Q: What is the target, and where does the binder sit?

A: It is PhoU from Rhodococcus, an accessory protein of the phosphate-specific transport system. The site is a mostly helical surface where nonpolar side chains lie among charged ones. All structures and binding outcomes here come from computation, not measurement.

Q: The target sequence is: MRTRFAENLDSLSGDLASMCRLSVTAMSEASDALLQADLELAEHVIDVSGELDDAAAHWEKRAFALLALQAPVAHDLRFMVGGLHISADLHRMGGLAVHIAKIARRRHPDHVVPDEVLGVFTEMGAVAVAQAKETEQVLQHRDPERARGLLTADEAMDDLHRSLFTITQAEDWPHGVQSAVDITLLGRFYERFCDHTVEIGRRVIFLETGSLPEQ

The starting minibinder is: SKALKEIKEKVKEFLYDDIYNELFSDFDRFIEGTGYNDRQILRSFIAFFNDMMDSPEFRKRRVRK

In silico complex, binder last:
Amino acid sequence: MRTRFAENLDSLSGDLASMCRLSVTAMSEASDALLQADLELAEHVIDVSGELDDAAAHWEKRAFALLALQAPVAHDLRFMVGGLHISADLHRMGGLAVHIAKIARRRHPDHVVPDEVLGVFTEMGAVAVAQAKETEQVLQHRDPERARGLLTADEAMDDLHRSLFTITQAEDWPHGVQSAVDITLLGRFYERFCDHTVEIGRRVIFLETGSLPEQ
Amino acid sequence: SKALKEIKEKVKEFLYDDIYNELFSDFDRFIEGTGYNDRQILRSFIAFFNDMMDSPEFRKRRVRK
């Protein structure tokens, strides 16, 4: 009985890492769809996010069933509760990737991102994908020391996002209201995606150590 | 104004209704009586939106899927 419980916990843990891999794919494809004005890729992001939605729902159902049947305590309870939060963060990361893809699809065949900010969005995509890949490794290995690295890894994203504000605030912004709003929303979607990786890092530290990091 | 209408339409898809209504209730109050033109409204919105999204209250909230 406790051996089967341990197997169920291992399965739930592995599935969080698998869900994170889906979010890596969704963000990588959403960013490429945006930058390349690729309709087919934008449509595929929605399919990948649907797989993530299904995985999150299934994870939650299994976790609640296990909680009801086994009444776990201490470390195992922290894992179950923390895992529900991590599953929710991963689910939202998929949704943010879908938002990016939808903006790209709506503007197809036109490029959403004007030349002035193309480099910024190229880097934002690279940073977001890299942070999600690191998050997958943190989940796969349940490594609180590696998770602490996530807590500071979003400085690059914050700097990039802040530069968009400066550019769209310029008196000579030539692309109109719709473009400025699109850029503002997109910047926020990338920033929030990375924020979820930081929250997952905090959750991993808590579920493995019983303590939250300061700040 | 024409800019404000365009902004509201574009943002609506990405926020839950309660967050959307709170944002624009506050923003409409912020720009009331200013006489701002479309460029001023756009620049004010970008600043207002980012400030709101960075606040501790909204860091806990989710944008619409």

How do I tell their residues apart?

A: The binder has 65 residues, and every target residue discussed has a higher number. Each variant is made from the incumbent, the best design so far, and compared with it.

Q: What does K10→L do in the binder's first helix?

A: It comes out far ahead in the prediction and becomes the incumbent. K10 forms a salt bridge with target D182 and a hydrogen bond with Q178, but sits near the positive R106. Leucine gives up those bonds, still rests against Q178 and V181, and meets R106 through packing and a backbone hydrogen bond. Relief of charge repulsion probably outweighs the lost polar contacts.

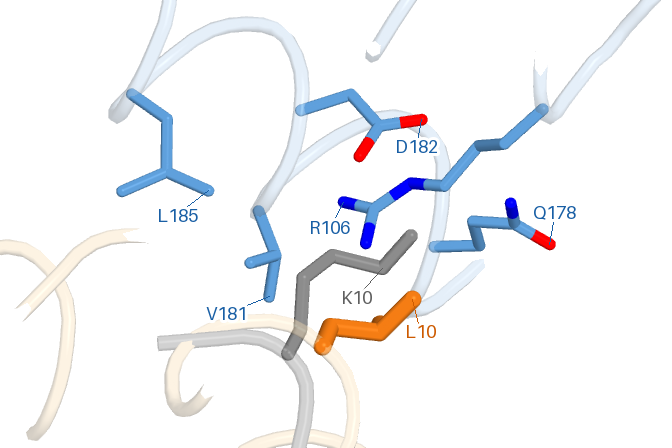
K10→L, with the old side chain gray, the new one orange, and target R106, Q178, V181, D182 and L185 blue. The close-ups each come from a single predicted structure, whose polar contacts are dashed; a bond that most other predictions lack is treated as absent in the text.

Q: What about E6→W, L10→P and R43→D together?

A: That variant is computed to be strongly unfavorable and is dropped. W6 adds target Q178 to its contact with V177, but P10 keeps only V181, and D43 loses the salt bridge to E171. Proline may also distort the helix, though no single substitution can be blamed.

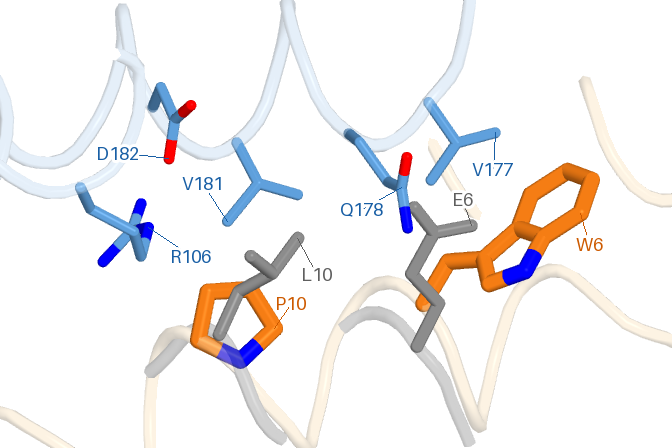
L10→P and E6→W beside target R106, V177, Q178, V181 and D182.

Q: And D51→E, in the third helix?

A: The prediction is level, so the incumbent stays. Neither side chain makes lasting contact with the target, which likely explains it.

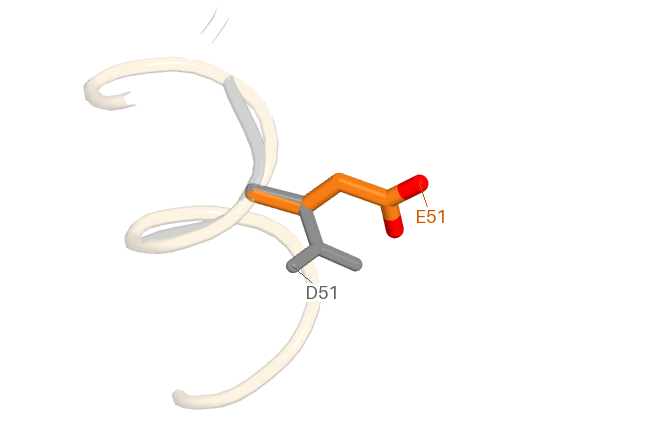
D51→E, with no target residue near enough to draw.

Q: How does R62→L fare in the binder's tail?

A: It is computed to be neutral and is not kept. Arginine lies against target R92, a like charge. Leucine instead touches R188 and F189, while binder V63 reaches L96. The contacts do not explain why this brings no gain.

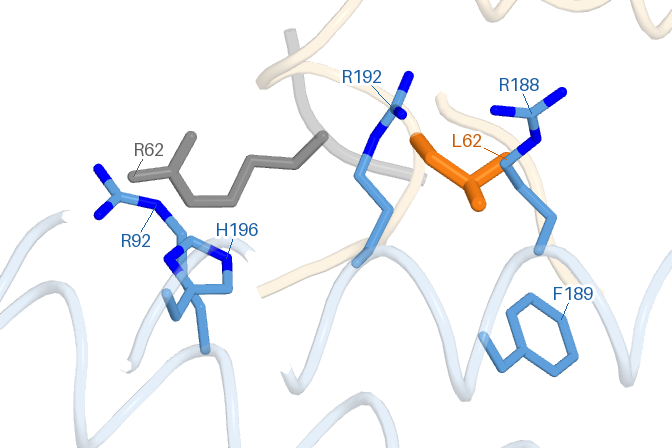
R62→L among target R92, R188, F189, R192 and H196.

Q: What happens with R39→N in the third helix?

A: It ties in the prediction, and R39 stays. Arginine hydrogen-bonds to the backbone of target A170, E171 and W173, whereas asparagine only grazes E171. Those bonds to the loop apparently contribute little.

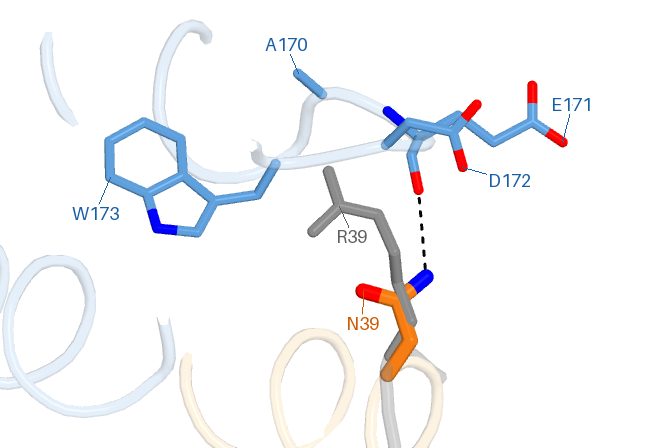
R39→N next to target A170, E171, D172 and W173.

Q: Suppose R39→M comes with D54→L and R62→A?

A: The variant comes out behind in the prediction and is set aside. M39 touches only target W173, L54 loses the salt bridge to R188, and A62 leaves R92. Binder M53 also loses its backbone hydrogen bond to R192. Since positions 39 and 62 tolerate other substitutions, the salt bridge is a plausible cause, but it is not tested alone.

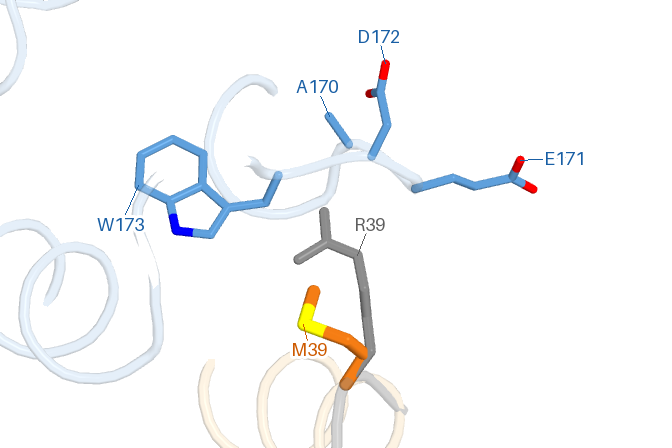
R39→M with target A170, E171, D172 and W173.

Q: What of reversing a charge with E6→R?

A: The computed result is about the same, so E6 remains. Both side chains lean on target V177, and arginine adds a hydrogen bond to Q178, perhaps worth little more than the bonds to water it replaces.

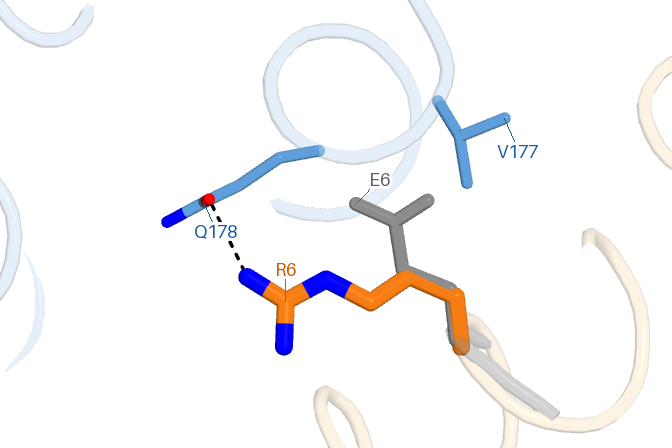
E6→R beside target V177 and Q178.

Q: How do D26→R, F30→K and F45→W do as a set?

A: They are computed to be favorable, and all three carry forward. Positions 26 and 30, in the second helix, have no steady target contact before or after. Neither does F45, but the larger tryptophan reaches target V181 and T184. Binder I7 also gains contact with V181, and F49 with L185. Fuller nonpolar packing is a reasonable explanation, although the gain belongs to the set.

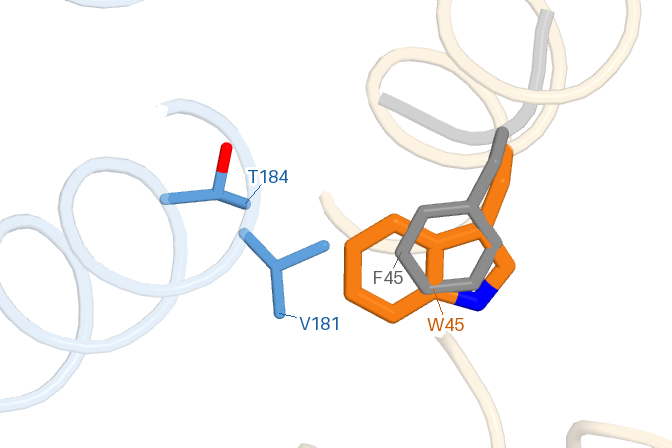
F45→W with target V181 and T184.

Q: Does R39→Y change anything?

A: It draws level with the new incumbent in the prediction and is not adopted. Tyrosine preserves the hydrogen bond to the backbone of target E171 and also lies against that residue. Position 39 again looks permissive.

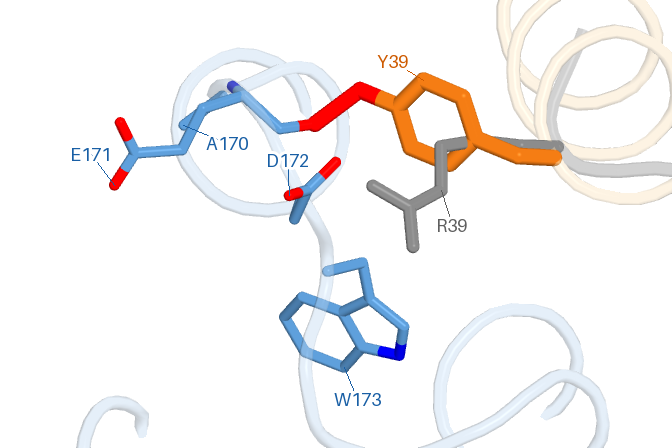
R39→Y near target A170, E171, D172 and W173.

Q: And R43→K?

A: That is computed to be neutral, leaving R43 in place. Lysine retains the hydrogen bonding with target Q169, packs against it and forms a salt bridge with E171. The two long, positive side chains seem interchangeable here.

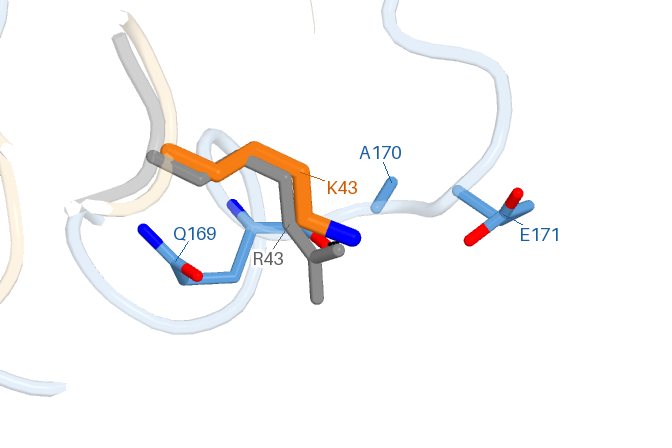
R43→K alongside target Q169, A170 and E171.

Q: What does F14→H do in the first helix?

A: It comes out even in the prediction, and F14 stays. Phenylalanine nestles among target H99, K102, I103, R106, L185 and F189. Histidine lets go of K102 and R106, and binder L10 loses R106 too, but a hydrogen bond to H99 appears. That bond and the remaining ring packing may offset the losses.

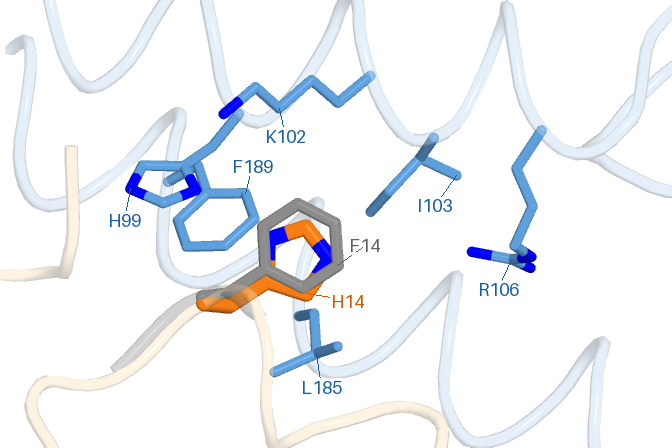
F14→H amid target H99, K102, I103, R106, L185 and F189.

Q: What about combining E6→S, L42→P and R43→A?

A: This variant falls far behind in the prediction and is discarded. S6 hardly reaches target V177, P42 trades A180 for W173, and A43 loses the hydrogen bonding with Q169, lying against D172 and W173 instead. Binder W45 also slips off T184. Proline may disturb the third helix and shift its seating, but the substitutions are not separated.

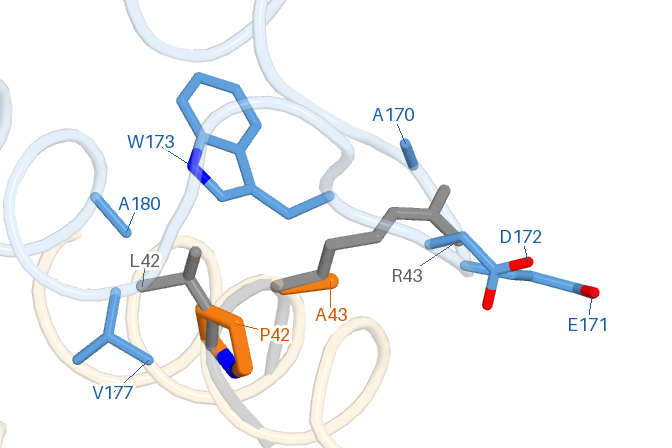
R43→A and L42→P, with the old binder laid onto the new pose, near target D172, W173, V177 and A180.

Q: How does R43→H do by itself?

A: The prediction shows no real change, so the incumbent holds. Histidine keeps the backbone hydrogen bond to target Q169 and bonds to the backbone of A170 in place of that of Q169. A full positive charge seems unnecessary here.

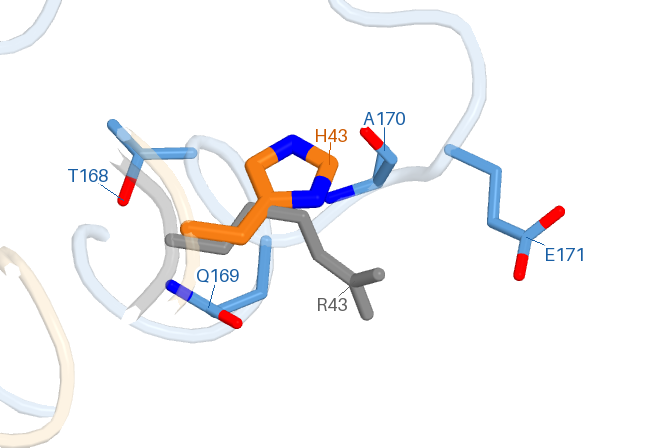
R43→H beside target T168, Q169, A170 and E171.

Q: And R64→F, in the tail?

A: It comes out ahead in the prediction and joins the incumbent. Arginine merely brushes target R92, whereas phenylalanine settles against L96, R188, F189 and R192. Binder I46 also moves from F165 to T168 and Q169, while N50 picks up F165. The ring probably suits this patch because it can lie on nonpolar groups and arginine side chains without adding positive charge.

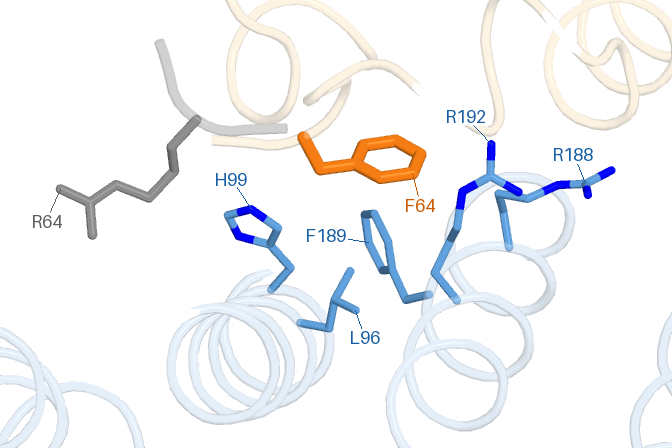
R64→F, with the old binder laid onto the new pose, among target L96, H99, R188, F189 and R192.

Q: What does E13→P do in the first helix?

A: It is computed to be neutral, and E13 stays. Glutamate only skims target K102 and R106, and proline only R106. Proline often strains a helix, and these contacts do not show why it is tolerated here.

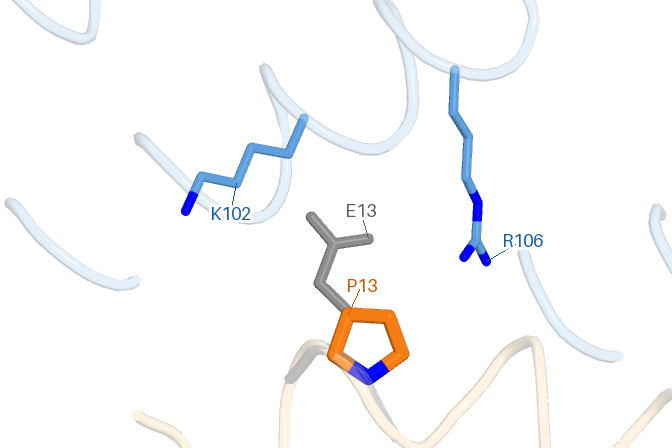
E13→P near target K102 and R106.

Q: Which design is best overall?

A: The one carrying K10→L, D26→R, F30→K, F45→W and R64→F. It comes out far ahead of the start in the prediction, with a confidently modelled interface.

Its sequence is: SKALKEIKELVKEFLYDDIYNELFSRFDRKIEGTGYNDRQILRSWIAFFNDMMDSPEFRKRRVFK

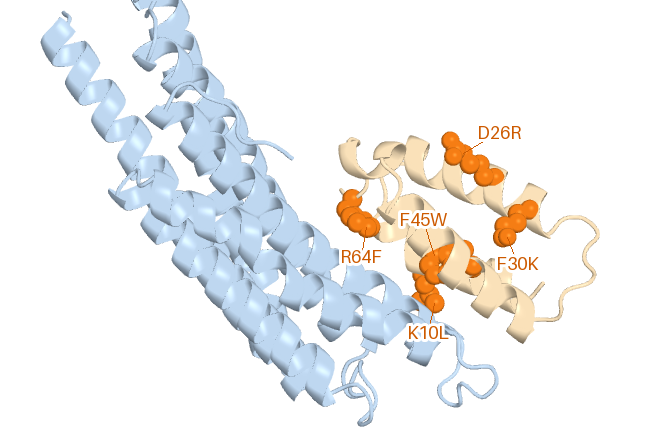
The final complex, with the target pale blue, the binder pale orange and side chains that differ from the start as orange spheres.

Q: So what does this target want from a binder?

A: The predictions favor nonpolar side chains along its helices. The clearest cases are leucine at binder position 10, against target R106 and V181, and phenylalanine at 64, against L96 and F189. Each replaces a positive residue near a target arginine. Binder position 14 holds a ring, either phenylalanine or histidine, while L42, W45 and F49 cover the target from V177 to L185, though their separate contributions are untested.

Among polar contacts, the predictions suggest keeping an acid at binder 54 for target R188 and a hydrogen-bonding side chain at 43 near Q169, with evidence of loss only from combined substitutions. Binder positions 6, 13, 39, 51 and 62 accept the single substitutions tried. They also argue against proline at 10 or 42, where the binder's helices press on the target, since each appears in a variant computed to be strongly unfavorable.